Engineer: The target is ribosome-associated translation inhibitor RaiA: MNVQIQTVHFDADSKLIDHVNKKIQKLNTFYDRIVSVDVFLKLDNFAHQIKDKTAEIRVRIPRQDLFVKHESKSFEESFDLAFDSLVNQVKRKKEKKFQ

The starting antibody Fv, numbered sequentially along each chain, is: VH: QVQLVQSGAEVKKPGASVKVSCKAFGYTFTESDIHWVRQAPGQGLEWVGWIYPASGNTNYAQKFQGRVTMTRDTSISTAYMELSRLRSDDTAVYYCARGSPDPDLSDVLEYWGQGTMVTVSS VL: DIQMTQSPSSVSASVGDRVTIACRASQSIDDYLNWYQQRPGKAPQLLIYAADELQSGVPSRFSGSGSGTDFTLTINSLQPEDFATYYCQQIYAYPLTFGGGTKLEIK

This is the structural model for those sequences.
């Protein structure tokens, strides 16, 4: 499983990157055919925007991709909420396949 | 109008490498995979792999693993495929093709380049 | 790897004929099957995806059917521009694999 983490308009500290890597590696417990995961952490530079920290995750599987996105005041919060949404989508795909 | 324009024909000797380019026009280069497919003269189509330009992530057919490298330059909307340790049976037309930006259809090859003939002969 | 077997390998037909081309997968691929047309000296062009979905701009005389392992491309009322080679492709599992092709020739 190939994992890429990219940051846009900010420098991520190692704790954030380690947190992201740790959570992404757990995806194998939910679905075993993941080819790659792309994580984009983006600082939005628009004035007066309070929820300016976006996490986007693309998960590549043989038949299709999964995309999730969340914005908040914190990159860790945005990633955790996006990741939880991703886990739910992965579980739904697995259940649909076995029906 | 989506268009993929490939580099020109190449003649190589066995053991050499070749690097084919694929320049994208008419869409956001980073939103879709670029696939590489080859066709030996008078033969069928063979999938080589894909690159996702936003991240640079790749997936190669096992047959080419260790000999193929796919890269991109997002500043010029161009994808590259490099094939090393060339053999005579690598002689083929090499196509780039754009996958659908729809994540449910990312392996559907909607638009194709014109092809690049690579000839490997002693 | 999932093997894709096309039949026939070639077919001769006349303008106005109805032609059927078969594609069989070595295992179930659900509806994850594409059809491509390749005219001589040209790049392939997408005709059908998801077994039966017509790509935008493709004439309605083309249709696809099938699910699981057995798939069919049908061309109603052949036109001169339809004389080409046709390929199926599975996108269910990596590596993505194509059928061997069916060459459609003028009689």
């Amino acid at each position: 499983m190939n994992v890429q983490i990219q940051t846009v308009h900010f420098d991520a500290d190692s704790k954030l990157i380690d947190h992201v890597n740790k959570k992404i590696q757990k995806l194998n417990t939910f679905y075993d055919r993941i080819v790659s995961v792309d994580v984009f952490l983006k600082l939005d530079n628009f004035a007066h925007q309070i929820k300016d920290k976006t996490a986007e995750i693309r998960v590549r599987i043989p038949r299709q991709d999964l995309f999730v996105k969340h914005e908040s005041k914190s990159f860790e919060e945005s990633f955790d909420l996006a990741f939880d949404s991703l886990v739910n989508q992965v579980k739904r795909k697995k259940e649909k396949k076995f029906q | 109008q989506v268009q993929l324009v490939q580099s020109g024909a190449e003649v190589k000797k066995p053991g050499a490498s070749v690097k084919v380019s694929c320049k994208a026009f008419g869409y956001t280069f980073t939103e879709s995979d670029i696939h590489w497919v080859r066709q030996a003269p008078g033969q069928g189509l063979e999938w080589v792999g894909w690159i996702y330009p936003a991240s640079g992530n790749t997936n190669y057919a096992q047959k080419f693993q260790g000999r193929v490298t796919m890269t991109r330059d997002t500043s010029i909307s161009t994808a590259y495929m490099e094939l090393s340790r060339l053999r005579s049976d690598d002689t083929a037309v090499y196509y780039c093709a754009r996958g659908s930006p729809d994540p449910d259809l990312s392996d559907v090859l909607e638009y194709w380049g014109q092809g690049t003939m690579v000839t490997v002969s002693s | 790897d999932i093997q894709m077997t096309q039949s026939p390998s070639s077919v001769s037909a006349s303008v106005g004929d109805r032609v059927t081309i078969a594609c069989r997968a070595s295992q179930s691929i659900d509806d994850y099957l594409n059809w491509y047309q390749q005219r001589p000296g040209k790049a392939p062009q997408l005709l059908i995806y998801a077994a039966d979905e017509l790509q935008s701009g493709v004439p309605s005389r083309f249709s696809g059917s099938g699910s699981g392992t057995d798939f069919t491309l049908t061309i109603n009322s052949l036109q001169p521009e339809d004389f080409a080679t046709y390929y199926c492709q599975q996108i269910y599992a990596y590596p993505l694999t194509f059928g061997g092709g069916t060459k459609l020739e003028i009689k």

Analyst: Every structure and outcome here comes from a computational model's view of the interface, with nothing measured in a lab.

Engineer: With H: and L: marking the binder's heavy and light chains, and target residues unprefixed, the first step is L:Ala93→Asp in CDR-L3. What does it do?

Analyst: The alanine only grazes Pro62. With aspartate, the modelled interface improves greatly, and this variant becomes the reference, the design that further substitutions build on and are compared with. The new carboxylate forms a salt bridge with Arg33 in a target loop, and H:Asn57 also settles against Asp38. The gain probably comes from giving a nearly idle position a charged partner.

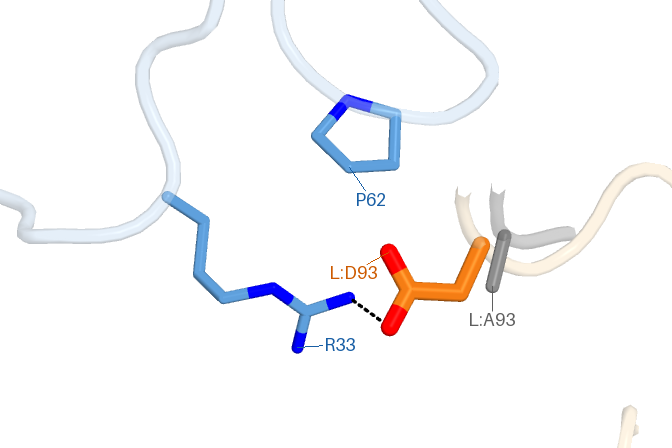
L:Ala93→Asp is shown with Arg33 and Pro62, the old side chain in gray, the new one in orange and the target's residues in blue. Each close-up shows one of several predicted models, with close polar atoms joined by dashes; the description keeps to bonds found in a majority of the models.

Engineer: What about its neighbor, L:Tyr92→Gln?

Analyst: The tyrosine lies against Arg63 and hydrogen-bonds to it through its own backbone. Glutamine ranks lower, so tyrosine stays. The variant keeps that backbone bond, adds another to Arg33 and bonds to Arg63 through its side chain, while nearby H:Ser106 rearranges its contacts. The added polar contacts apparently cannot replace an aromatic ring resting on the arginine.

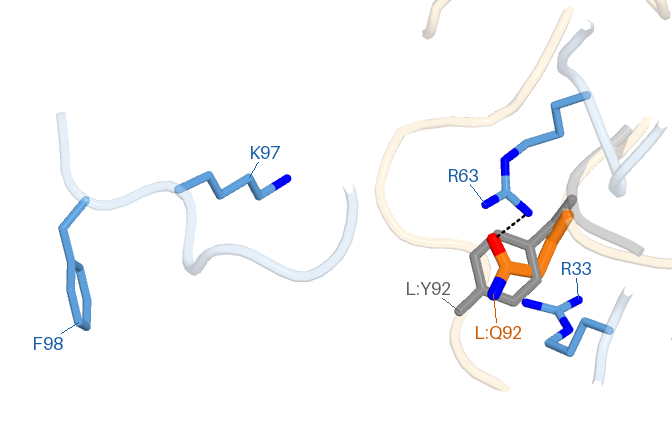
L:Tyr92→Gln is shown with Arg33, Arg63, Lys97 and Phe98.

Engineer: How does H:Asp107→Glu fare in CDR-H3?

Analyst: The aspartate makes a salt bridge with Arg60. Glutamate is predicted to bind far worse and is not kept. It finds no lasting target contact, and the losses include the H:Asp33 salt bridge to Arg58 and the H:Ser106 hydrogen bond to Arg60. Since the charge is unchanged, the extra methylene likely misplaces the carboxylate and disturbs the surrounding network.

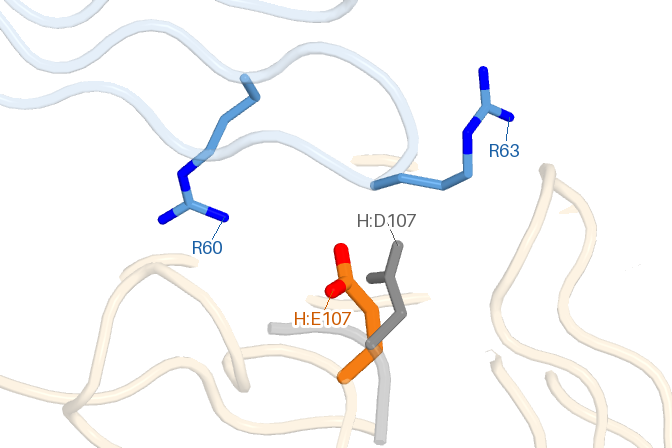
H:Asp107→Glu appears beside Arg60 and Arg63.

Engineer: And H:Asn57→Asp, in CDR-H2?

Analyst: The asparagine rests against Asn2, Gln4 and Asp38, with hydrogen bonds to Asp38 and the backbone of Asn2. The substitution is computed to be strongly unfavorable, and the reference stands. The variant cannot be placed reliably on the target, so its contacts are unknown. Plausibly, swapping the amide for a carboxylate removes a hydrogen-bond donor and sets a negative charge against Asp38.

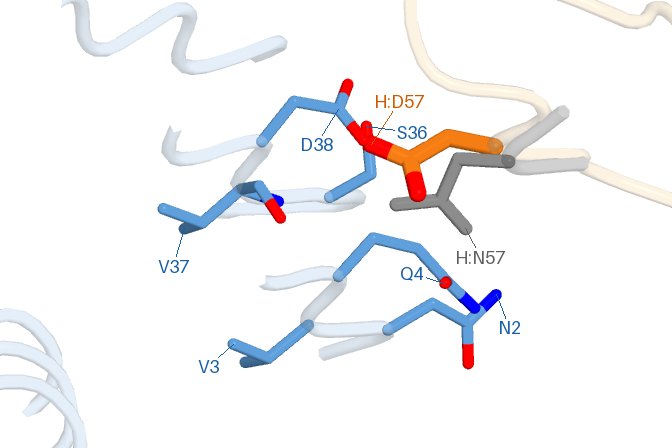
H:Asn57→Asp is laid onto the reference pose, with Asn2, Gln4, Val37 and Asp38 among the residues drawn.

Engineer: What happens with H:Ser106→Pro in CDR-H3?

Analyst: The serine hydrogen-bonds to Arg60. Proline gives a better predicted binder, which becomes the reference. Its ring nestles against Arg60, Arg63 and Gln64. Elsewhere, H:Asn57 gains a bond to the Val37 backbone and L:Tyr94 loses contact with Pro62. Broader packing seems to outweigh the lost hydroxyl, and proline's restricted backbone may also steady the loop.

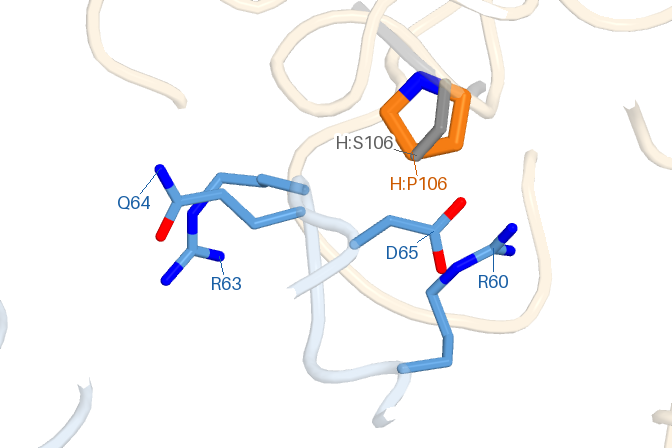
H:Ser106→Pro is shown with Arg60, Arg63, Gln64 and Asp65.

Engineer: Back in CDR-L3, what does L:Ile91→Arg do?

Analyst: The isoleucine makes only glancing contact with Arg63. Arginine ranks higher and is carried into the reference. It hydrogen-bonds to the backbone of Arg63, and other shifts include H:Pro103 gaining a backbone bond to Gln64 and H:Ser55 meeting Gln4. Although the target is rich in arginine here, the long side chain probably succeeds by reaching a backbone carbonyl, to which an isoleucine side chain cannot donate a bond.

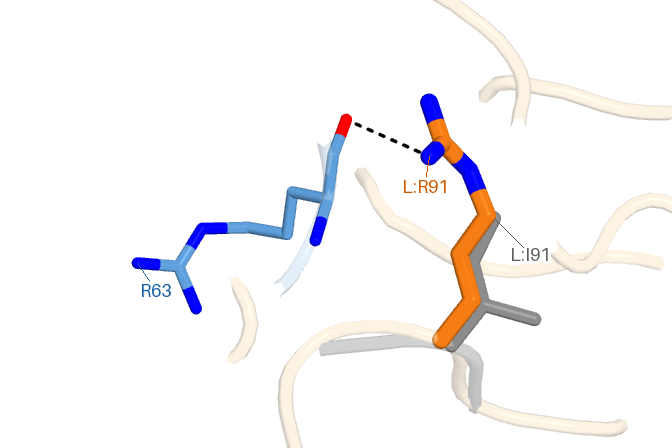
L:Ile91→Arg appears beside Arg63.

Engineer: How about H:Asn57→Phe?

Analyst: In the current reference, the asparagine touches Asn2 and Gln4 and bonds to Asp38 and the backbones of Asn2 and Val37. The modelled interface deteriorates sharply, so asparagine remains. Phenylalanine spreads over Asn2, Val3, Gln4, Ser36 and Asp38 but makes none of those hydrogen bonds. The backbone bonds from H:Ser55 to Gln6 and H:Thr58 to Asn2 also go, though H:Ser55 gains one to Gln4. These target strands seem to need a polar fit more than extra covered surface.

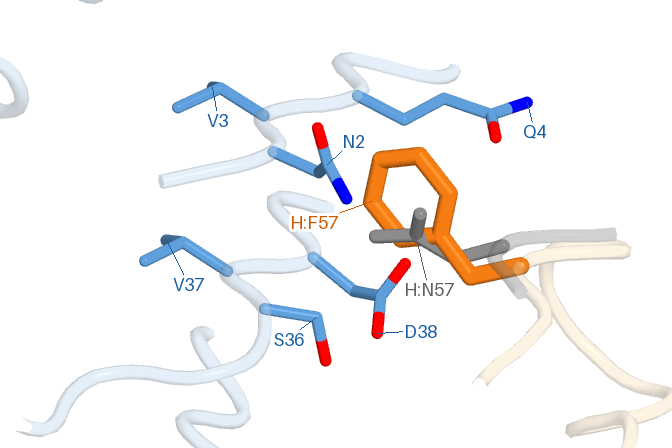
H:Asn57→Phe is shown with Asn2, Val3, Gln4, Ser36, Val37 and Asp38.

Engineer: And the same exchange a little further along, H:Asn59→Phe?

Analyst: This asparagine sits against Val35. The variant ranks about level with the reference and is not adopted. Phenylalanine also sits against Val35, which suggests a simple packing contact that either side chain can supply, with no hydrogen bond to the target at stake.

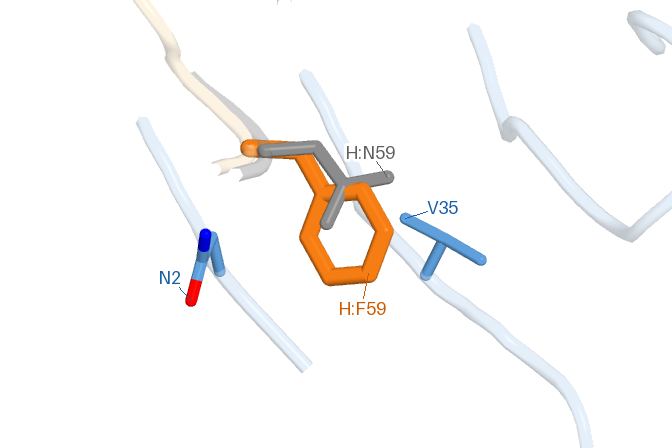
H:Asn59→Phe appears with Asn2 and Val35.

Engineer: In CDR-H1, what is the effect of H:Asp33→Trp?

Analyst: The aspartate forms salt bridges with Arg58 and Arg60. Tryptophan makes a much poorer predicted binder and is dropped. No dependable binding arrangement emerges for it. Losing the charge pairing is the likely cause, and the bulky indole may add crowding.

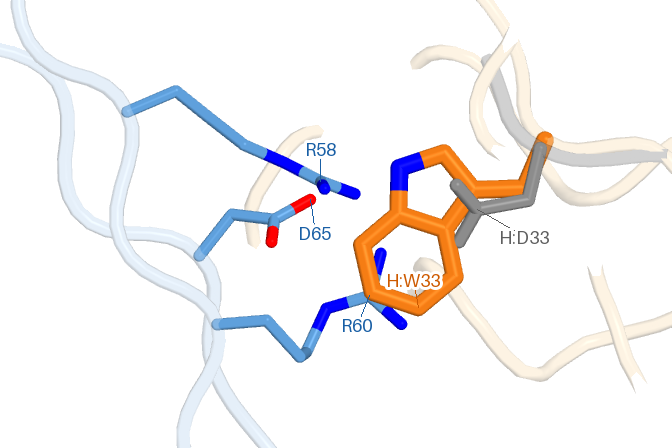
H:Asp33→Trp is laid onto the reference pose beside Arg58, Arg60 and Asp65.

Engineer: What about H:Asp33→Ile?

Analyst: It replaces the same partner of Arg58 and Arg60. This variant ranks far lower too, leaving the reference as it is, and its position on the target is again uncertain. Isoleucine is much smaller than tryptophan, so bulk alone is an unlikely explanation. Neither offers the arginines a negative charge.

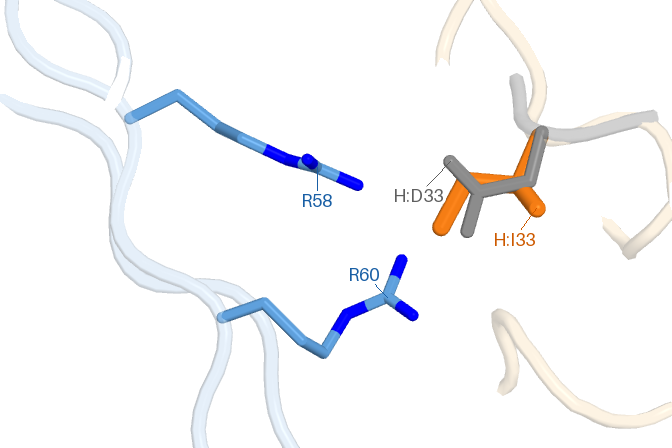
H:Asp33→Ile is laid onto the reference pose beside Arg58 and Arg60.

Engineer: The next step is H:Asp104→Gln in CDR-H3. How does it compare?

Analyst: This aspartate hydrogen-bonds to Gln64. Predicted binding is essentially unchanged, and the reference keeps aspartate. Glutamine leans on Gln64 instead of bonding to it, while the H:Pro103 bond to Gln64 and the H:Ser55 contact with Gln4 disappear. This acid has no salt bridge to the target in the reference, which may be why its charge is dispensable.

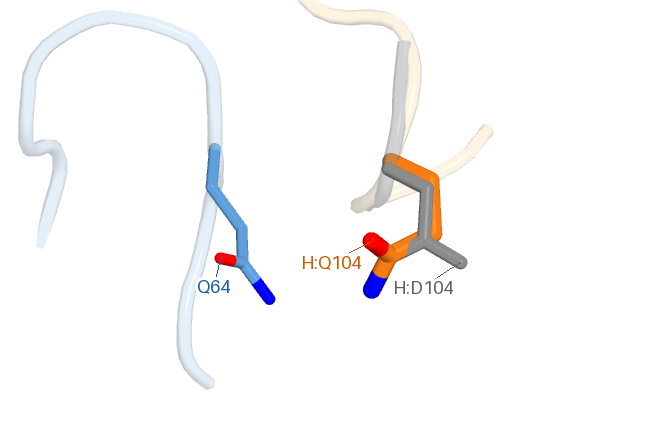
H:Asp104→Gln is shown with Gln64.

Engineer: And H:Tyr52→Phe in CDR-H2?

Analyst: The tyrosine lies against Asp38 and Arg58. The substitution is computed to be neutral and is not carried forward. Phenylalanine keeps the same contacts, so the ring appears to do the work, with little help from the hydroxyl.

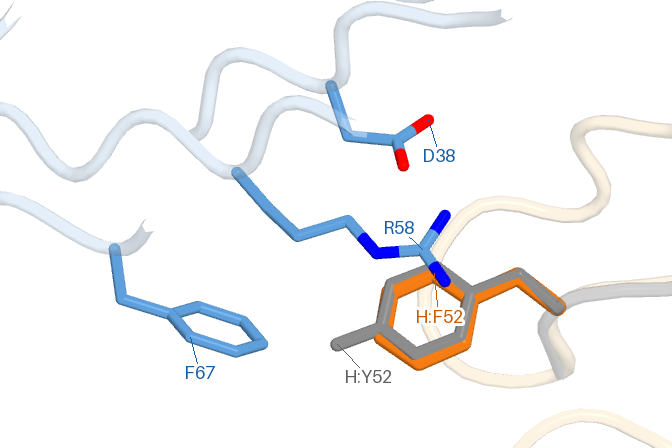
H:Tyr52→Phe appears with Asp38, Arg58 and Phe67.

Engineer: What comes of H:Glu110→Asp in CDR-H3?

Analyst: The glutamate has no persistent contact with the target. The modelled interface is about as good as before, and the reference holds. Aspartate does not engage the target either, and although H:Ser55 slips off Gln4, an acid's length seems unimportant where it has no partner across the interface.

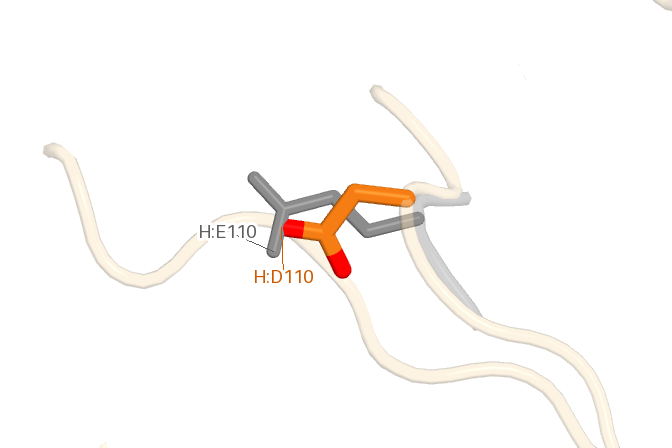
H:Glu110→Asp is shown with no target residue near enough to draw.

Engineer: How does L:Asp52→Ser in CDR-L2 turn out?

Analyst: This aspartate also lacks a stable target contact. Serine ranks about the same and is not taken up. It remains clear of the target, which probably explains why removing the charge matters little. The H:Ser55 contact with Gln4 again goes without evident cost.

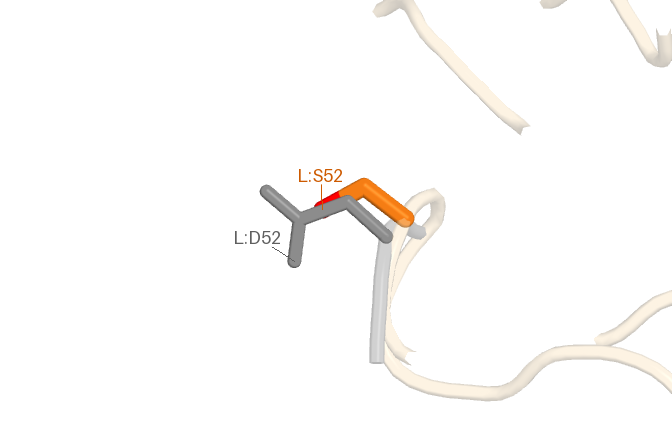
L:Asp52→Ser is shown with no target residue within drawing range.

Engineer: Returning to CDR-H1, what does H:Asp33→Gln do?

Analyst: The aspartate pairs with Arg58 and Arg60, as before. With glutamine, the design is predicted to bind far worse, so aspartate stays. There is no trustworthy pose from which to read contacts. Glutamine can hydrogen-bond but is neutral, so together with tryptophan and isoleucine it points to a need for negative charge, perhaps also for aspartate's short reach.

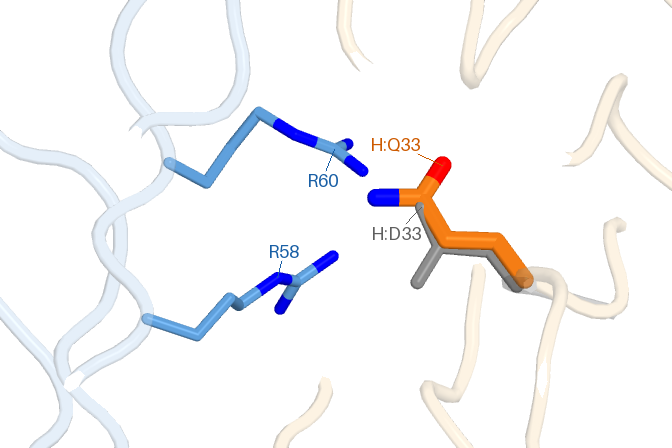
H:Asp33→Gln is laid onto the reference pose beside Arg58 and Arg60.

Engineer: And H:Asn57→Tyr?

Analyst: The asparagine still contacts Asn2 and Gln4 and bonds to Asp38 and the Asn2 and Val37 backbones. Tyrosine is computed to be unfavorable, and the reference is retained. It rests on Gln4 and Ser36 and bonds to the Val35 backbone. H:Asp104 gains a salt bridge with Lys93, while H:Thr58 loses its bond to Asn2. The new polar contacts may explain why tyrosine costs less than phenylalanine, but they do not restore asparagine's network.

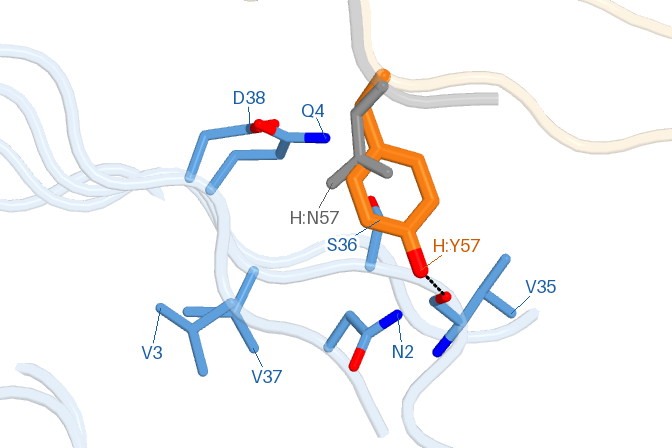
H:Asn57→Tyr is shown with Asn2, Val3, Gln4, Val35, Ser36, Val37 and Asp38.

Engineer: Which design comes out on top?

Analyst: The one carrying L:Ala93→Asp/H:Ser106→Pro/L:Ile91→Arg. It ranks far higher than the start, and its interface is predicted with confidence. Its sequence is: VH: QVQLVQSGAEVKKPGASVKVSCKAFGYTFTESDIHWVRQAPGQGLEWVGWIYPASGNTNYAQKFQGRVTMTRDTSISTAYMELSRLRSDDTAVYYCARGSPDPDLPDVLEYWGQGTMVTVSS VL: DIQMTQSPSSVSASVGDRVTIACRASQSIDDYLNWYQQRPGKAPQLLIYAADELQSGVPSRFSGSGSGTDFTLTINSLQPEDFATYYCQQRYDYPLTFGGGTKLEIK

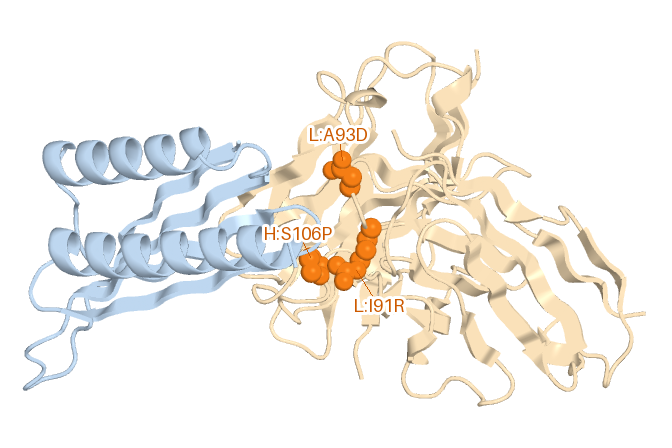
The whole final complex is shown with the target in pale blue, the binder in pale orange and the side chains that differ from the start as orange spheres.

Engineer: So what does this target want from a binder?

Analyst: The predictions favor short acids facing its arginines: H:Asp33 at Arg58 and Arg60, H:Asp107 at Arg60, and L:Asp93 at Arg33. Around the loop bearing Arg63 and Gln64, they favor ring packing from H:Pro106 and L:Tyr92, plus a long donor, L:Arg91, that reaches the target's backbone. On the strands carrying Asn2, Val37 and Asp38, they favor the small neutral amide of H:Asn57.

Phenylalanine is tolerated in place of H:Tyr52 or H:Asn59, and the substitutions tried at H:Asp104, H:Glu110 and L:Asp52 make little computed difference. The predictions argue against neutralizing H:Asp33, lengthening H:Asp107, trading the ring of L:Tyr92 for an amide, or replacing H:Asn57 with an acid or an aromatic side chain.